A valine sits in the middle of this binding site, a small nonpolar bump on a helix, with a strand running alongside and charged residues around the rim. It belongs to our target, a protein of the bacterial translational machinery, or possibly one domain of it.

Target sequence: MRTNVGLWIDHRKAIVVAVTEKGEEIKEIISEVEKQPRRSGDSPLKGTYESHQVPADDSLQRTFTGELNVYYDAVIAYIRDAESILIFGPGEAKEELKERLEKNNLGSRVVGIEIVDKMTNNQISAKTRQYFAKSR

The starting design, a helical minibinder of 72 residues: QEDFLEVIRDEIRAFRRFIRTVKDPEKRARLERYFNLFLRFARRSRDDGDSPELARSLFEAFVDSAREALEQ

A model of the two together, with the target as the first chain:
């Protein structure tokens, strides 16, 4: 079955709209990745910023990046068979997902990447249908 | 008929045992977090009625992510 996908993505969720000859399906994938550590008080309040870096910062960042990659790989598992993929979203997740797709040899499936603000599920569905209507 | 997670049951068990063998506590803790995330995705997929074949794809993708994390 031929499937074209439009997806809205940020670090908290992905909304996947799959369009086929038989219709349209929508899927929500919640990242469950905690926002970067809320230790905003981990700042260089320790007085000597130049030589005293908080060691946990590198570890927390590594953990966060790894959790995002688990999330992106889960998204990719859902869209892996799509013939064409349109990615849109407000922040860095859309580019990070595209890089992840490229690593999985699926980069040629990406037909567009667009900056958008928050969208409702209905808006995401409409954008997807409109984009792929000509290829139908 | 066949449970969605049953397709990868032995692999899930093996990975759980593998985590216990990781000496570095920091890497072990990260793997536990990644594994718990994967399990949530897999359970959500089961509850949504997704194809059992997706379970294998999710697990294979997770293993790649976990291997990458161990390499730093």
């Amino acid at each position: 079955m031929r499937t074209n996908v439009g997806l809205w993505i940020d670090h908290r969720k992905a909304i996947v709209v799959a369009v086929t000859e038989k219709g349209e399906e929508i899927k929500e994938i919640i990242s469950e990745v905690e926002k970067q550590p809320r230790r905003s008080g981990d700042s260089p309040l320790k007085g000597t910023y130049e030589s005293h870096q908080v060691p946990a910062d590198d570890s927390l960042q590594r953990t966060f990046t790894g959790e995002l990659n688990v999330y992106y790989d889960a998204v990719i598992a859902y869209i892996r068979d799509a013939e064409s993929i349109l990615i849109f979203g407000p922040g860095e997740a859309k580019e990070e997902l595209k890089e992840r797709l490229e690593k999985n040899n699926l980069g040629s499936r990406v037909v567009g990447i667009e900056i958008v603000d928050k969208m409702t599920n209905n808006q995401i569905s409409a954008k997807t249908r409109q984009y792929f209507a000509k290829s139908r | 008929q066949e449970d969605f997670l049953e397709v990868i049951r032995d692999e899930i068990r093996a990975f759980r045992r593998f985590i216990r063998t990781v000496k570095d506590p920091e890497k072990r803790a990260r793997l536990e977090r990644y594994f718990n995330l994967f399990l949530r995705f897999a359970r959500r997929s089961r509850d949504d009625g997704d194809s059992p074949e997706l379970a294998r794809s999710l697990f294979e993708a997770f293993v790649d992510s976990a291997r990458e994390a161990l390499e730093q």

That valine is the target's V70, and the binder's second and third helices both lie against it. All structures here are computed, and every outcome rests on a prediction about the interface, not on a measured affinity. Each mutant changes one binder residue in the best design so far, and only improvements are carried forward.

What does L37->E do in the binder's second helix?

Result: It is predicted to diminish binding. Leucine rests against the target's E32, E67 and V70, while glutamate keeps only V70. A negative charge is probably unwelcome between two acidic neighbours.

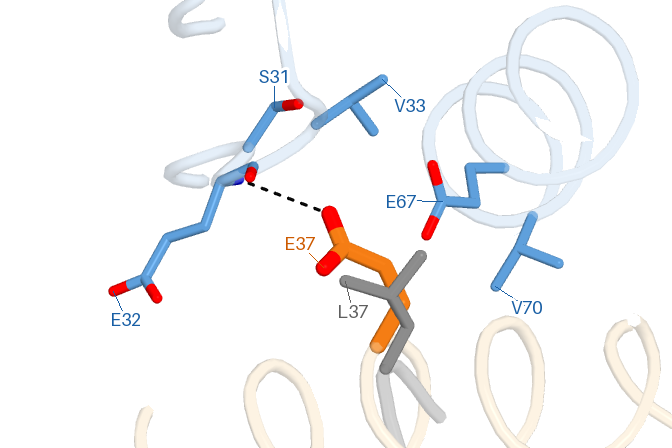
L37->E, with the old side chain in gray, the new one in orange, and target residues including E32, E67 and V70 in blue. In every panel, a dashed line is a polar contact in that particular model; some don't hold up in repeat predictions, and the text doesn't count them.

How does R30->W fare, earlier in the same helix?

Result: This mutation is predicted to diminish binding. Arginine lies against the target's R62 and T63, despite sharing a positive charge with R62. Tryptophan removes that repulsion but loses T63, apparently a poor trade.

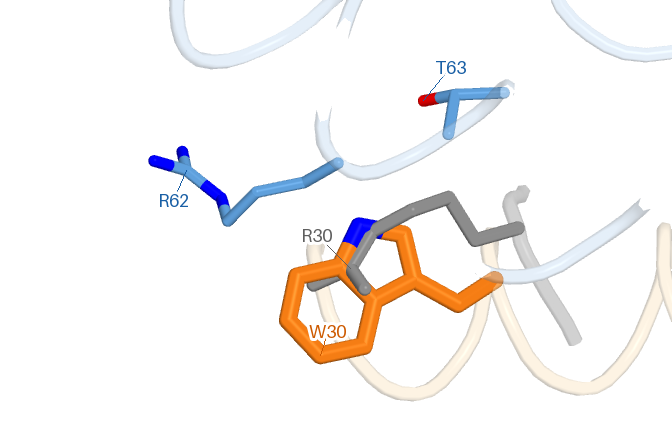
R30->W beside the target's R62 and T63.

What happens when E26->D shortens an acid near the start of that helix?

Result: Predicted binding stays about the same. Glutamate makes a hydrogen bond to the target's S59 and a salt bridge with its R62, whereas aspartate finds no lasting partner. These outlying polar links seem to add little.

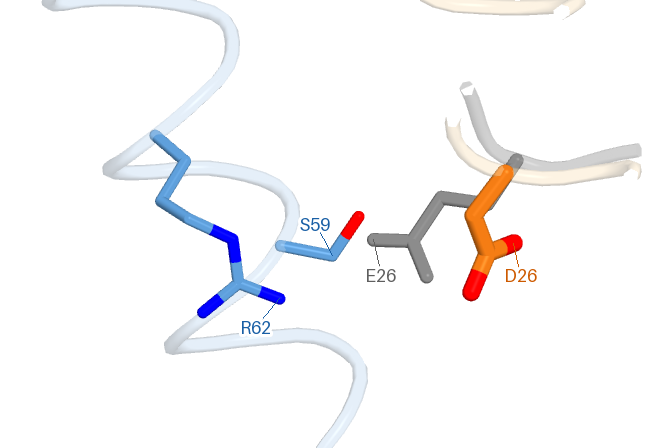
E26->D with the target's S59 and R62.

Does moving a side chain's branch point with L37->I matter?

Result: Little change in binding is predicted, so leucine stays. Isoleucine keeps the target's E32, E67 and V70 and adds V33. Elsewhere, binder F62 reaches target V70 and binder R30 eases off target R62. Similar size and greasiness probably make the two side chains interchangeable.

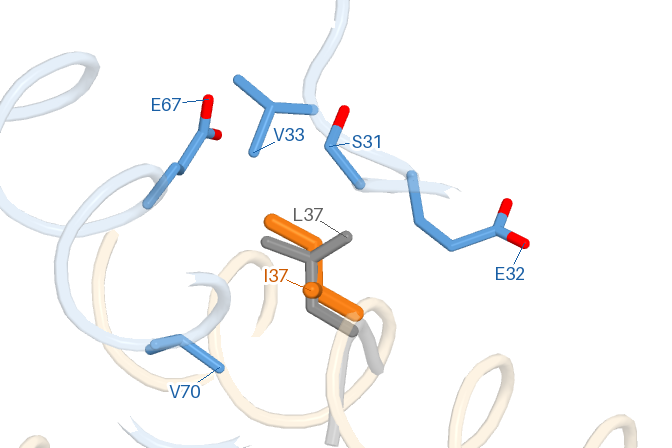
L37->I among the target's E32, V33, E67 and V70.

What about Y34->H, a different ring in the middle of the second helix?

Result: The swap is predicted to diminish binding. Tyrosine spreads across the target's T63, G66, E67 and V70 and hydrogen bonds to the backbone of R62. Histidine retains just G66 and V70, and binder R30 loses its packing too. The smaller ring seems unable to span this stretch of helix.

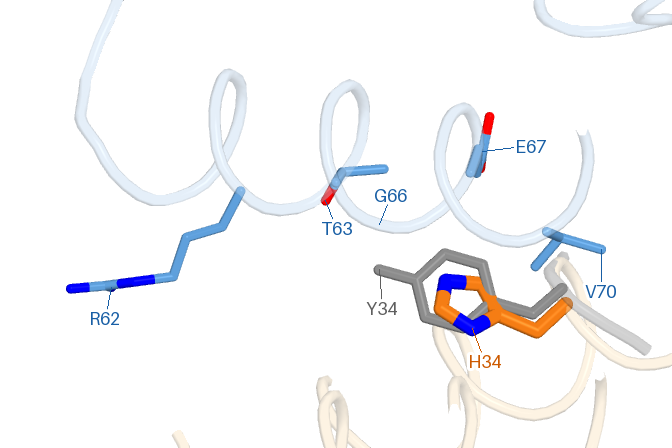
Y34->H against the target's R62, T63, G66, E67 and V70.

Over on the third helix, what does L58->E do?

Result: It is predicted to diminish binding sharply. Leucine covers the target's A74, but the mutant cannot be placed reliably on the target, so its contacts are unknown. A likely reason is the cost of stripping water from a charge to set it against a nonpolar surface.

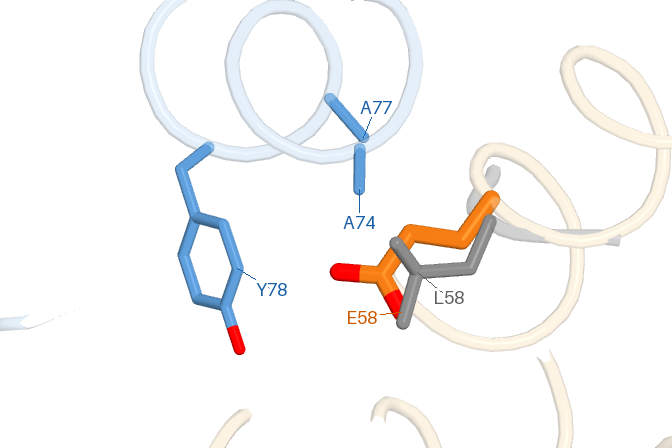
L58->E, with the mutant laid onto the earlier design's pose, near the target's A74, A77 and Y78.

How does the second helix take an added charge, A29->D?

Result: Binding is predicted to hold steady. Neither alanine nor aspartate makes a persistent contact with the target, which probably explains the indifference.

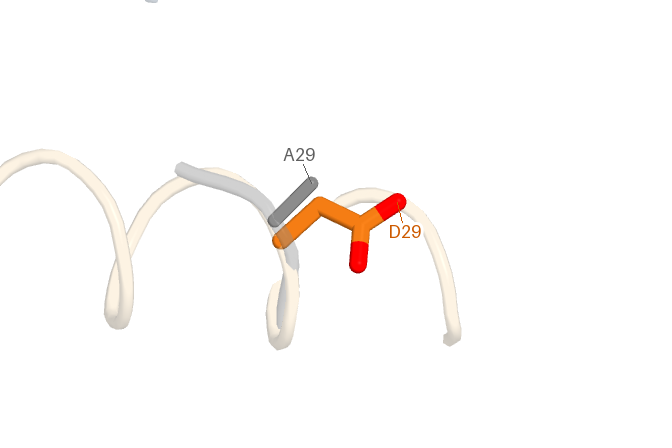
A29->D, with no target residue near enough to draw.

What if E68->R reverses a charge near the end of the third helix?

Result: The prediction shows no real shift in binding. Glutamate forms salt bridges with the target's R100 and K103, and arginine gives them up to sit close to the like-charged R100. The contacts alone would suggest a penalty, and do not explain the outcome.

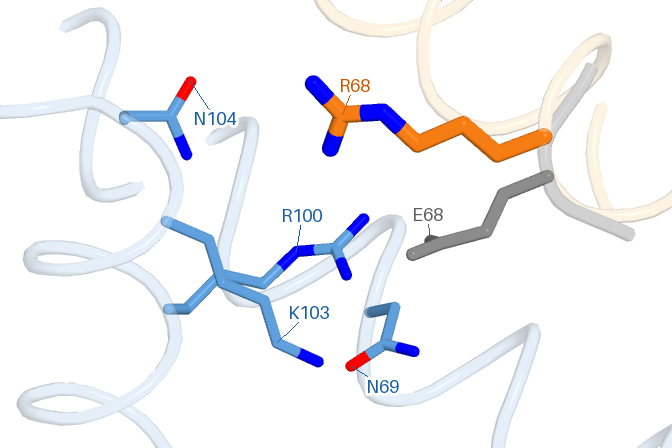
E68->R near the target's N69, R100, K103 and N104.

What comes of an aromatic ring in the second helix, L37->Y?

Result: Tyrosine is predicted to diminish binding greatly. It gains the target's S31, V33 and Y71, with a hydrogen bond to the S31 backbone, but loses leucine's contact with E67. Binder F41 also comes off target V70, and binder R30 off target R62. The bulky ring may make its own contacts at its neighbours' expense.

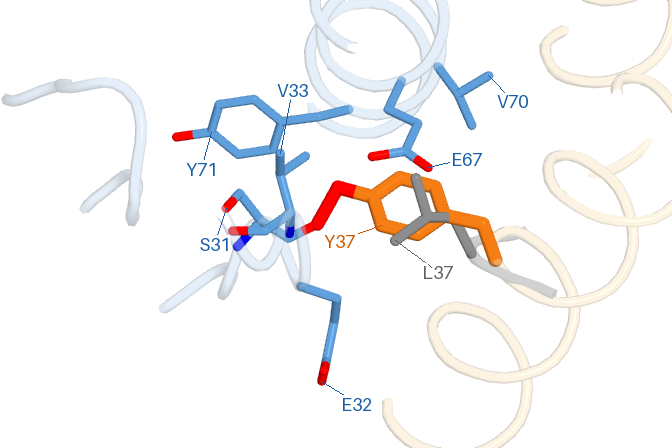
L37->Y amid the target's S31, E32, V33, E67, V70 and Y71.

And Y34->G, which leaves no side chain?

Result: This is predicted to diminish binding by a wide margin. Tyrosine's broad footprint and hydrogen bond shrink to a faint brush with the target's V70. Glycine may also loosen the helix. Together with the histidine mutant, this suggests that the less surface this position covers, the more is lost.

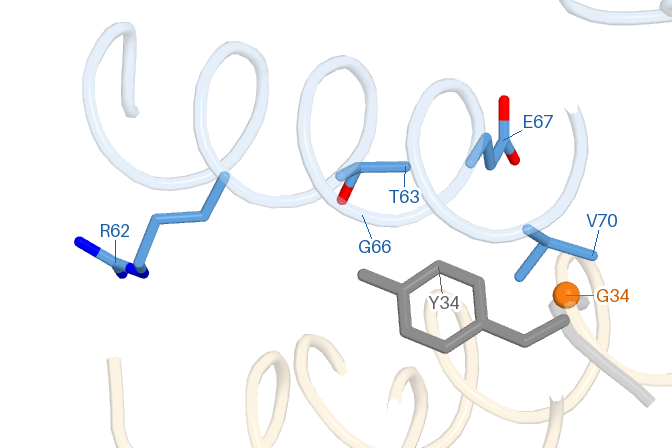
Y34->G facing the target's R62, T63, G66, E67 and V70.

Further along the second helix, how does F41->L fare?

Result: It is predicted to boost binding, and the mutant becomes the best design so far. Phenylalanine presses on the target's I29, S31, V70, Y71 and A74, where strand meets helix. Leucine only grazes that patch, while binder F62 now reaches target V70. A smaller nonpolar group may let the helices settle better, though the same F62 contact brings no gain with L37->I.

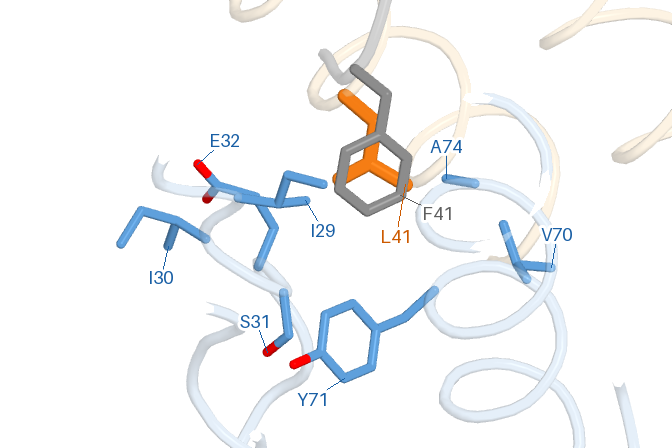
F41->L with target residues including I29, S31, V70, Y71 and A74.

With L41 in place, what does R30->L do?

Result: Leucine here is predicted to diminish binding. It keeps the target's T63 but lets go of R62. Binder Y34 also loses target T63, and binder F62 loses target V70, so the effect seems to spread across the interface.

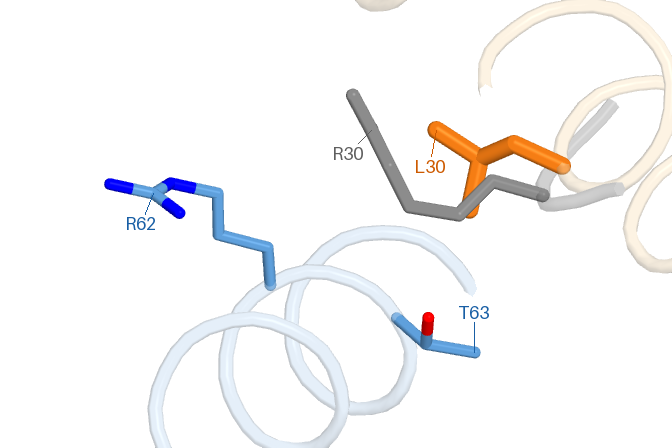
R30->L next to the target's R62 and T63.

What about R30->Y at the same position?

Result: This too is predicted to diminish binding. Tyrosine merely skims the target's R62 and T63. Binder D50 gains packing with target Y78, while binder S65 slips off target V70. All three replacements suggest that arginine's long, flexible chain fits here in a way that rings and a shorter branched chain do not.

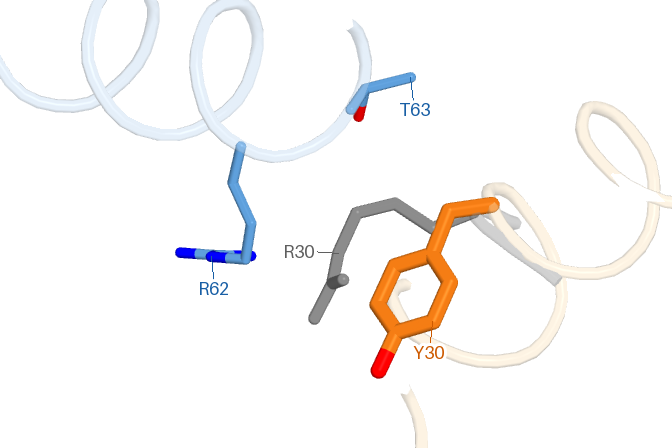
R30->Y alongside the target's R62 and T63.

How does the second helix respond to R40->P?

Result: The mutation is predicted to diminish binding severely. Proline touches the target's E32 just as arginine does, but contacts shift all along the helix. Binder R33, L41 and R44 gain contacts with target E67, A74 and E28 respectively, while binder E26 and R30 leave target R62. Proline cannot donate a backbone hydrogen bond, so it probably distorts the helix.

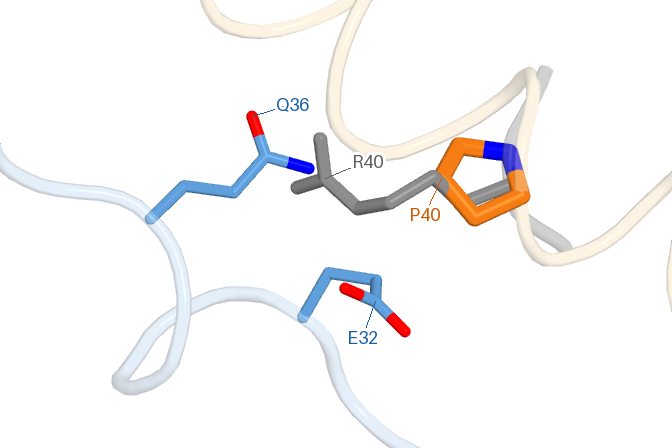
R40->P, with the old binder laid onto the new pose, near the target's E32 and Q36.

What follows when L41->E replaces the recently added leucine?

Result: Glutamate is predicted to diminish binding steeply. Like leucine, it lightly touches the target's E32, V70, Y71 and A74, but it drops I29, I30 and S31. A salt bridge from binder R33 to target E34 also goes. This largely nonpolar patch, with an acid at its edge, is probably a poor home for a negative charge.

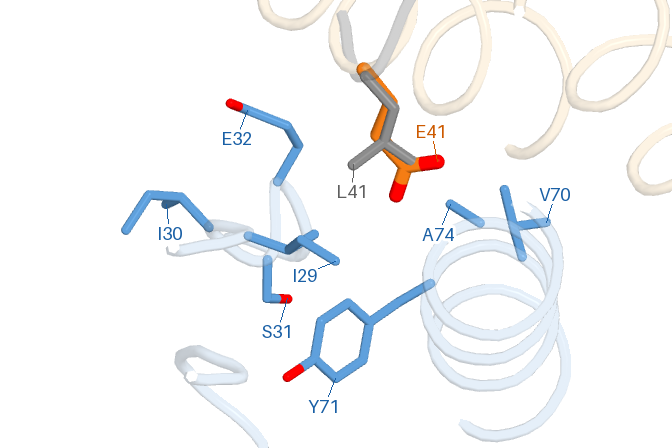
L41->E by target residues including I29, E32, V70, Y71 and A74.

Back on the third helix, what is the effect of E68->D?

Result: Predicted binding is essentially unchanged. Both acids form a salt bridge with the target's R100. Since arginine is tolerated as well, this position seems to have little influence.

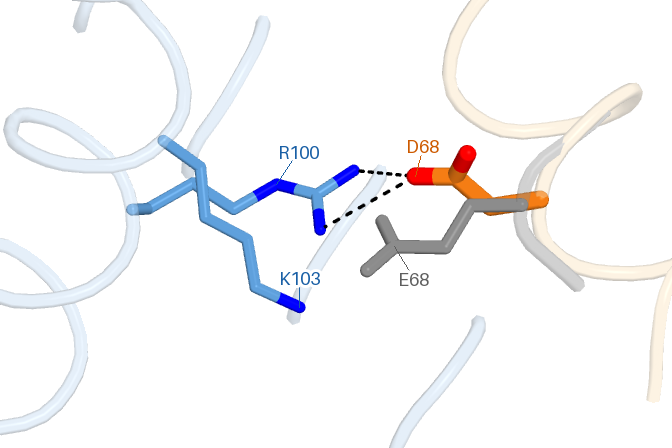
E68->D with the target's R100 and K103.

How does L37->H compare with the leucine it replaces?

Result: Histidine is predicted to diminish binding. It hydrogen bonds to the target backbone at S31 and E67 and trades V33 for Y71. Binder R33, L41 and D50 gain contacts, while binder S65 loses target V70. As with tyrosine, new hydrogen bonds apparently cannot make up for a compact nonpolar fit.

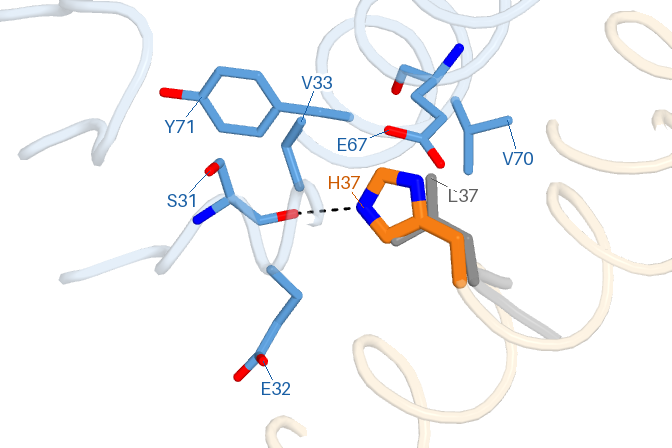
L37->H among target residues including S31, E32, E67, V70 and Y71.

What does R44->Q do, late in the second helix?

Result: It is predicted to boost binding, and it is kept. Arginine leans on the target's I30 and forms a salt bridge with E32, whereas glutamine rests against I29 and hydrogen bonds to the I30 backbone. Binder R40 gains a hydrogen bond to the backbone of target S31, although it and binder L37 stop packing against target E32, and binder R33 loses target E34. Bonding to the strand's backbone may be worth more than the lost salt bridges.

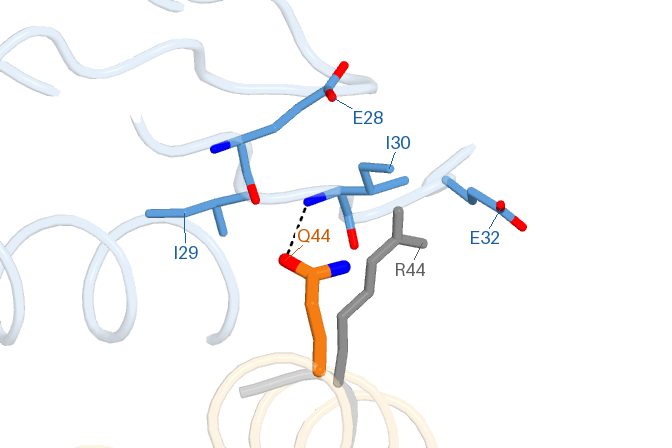
R44->Q along the target's E28, I29, I30 and E32.

The best design overall carries F41->L and R44->Q. Together they are predicted to boost binding greatly over the start, and the interface is modelled with confidence.

Final sequence: QEDFLEVIRDEIRAFRRFIRTVKDPEKRARLERYFNLFLRLARQSRDDGDSPELARSLFEAFVDSAREALEQ

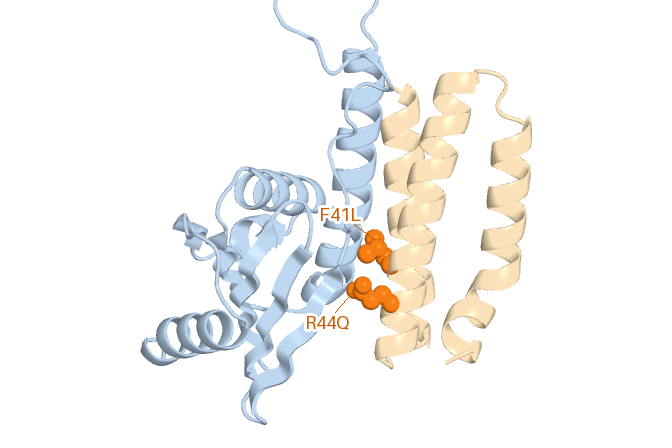
The whole final complex, with the target in pale blue, the binder in pale orange, and the side chains from F41->L and R44->Q as orange spheres.

So what does this target want? The predictions favor a nonpolar core around its V70 and A74. On the binder, that means leucine or isoleucine at 37, leucine over phenylalanine at 41, and leucine retained at 58. Beside that core, they favor the broad ring of binder Y34 and the long chain of binder R30 along the target helix, and glutamine at 44 to hydrogen bond with the strand's backbone.

They disfavor acids at binder positions 37, 41 and 58, rings at 30 and 37, smaller residues at 34, and proline within the helix at 40. Binder positions 26, 29 and 68 tolerate the mutations tried, even where a salt bridge disappears. For predicted binding, the fit at the centre appears to matter more than charge pairing at the rim.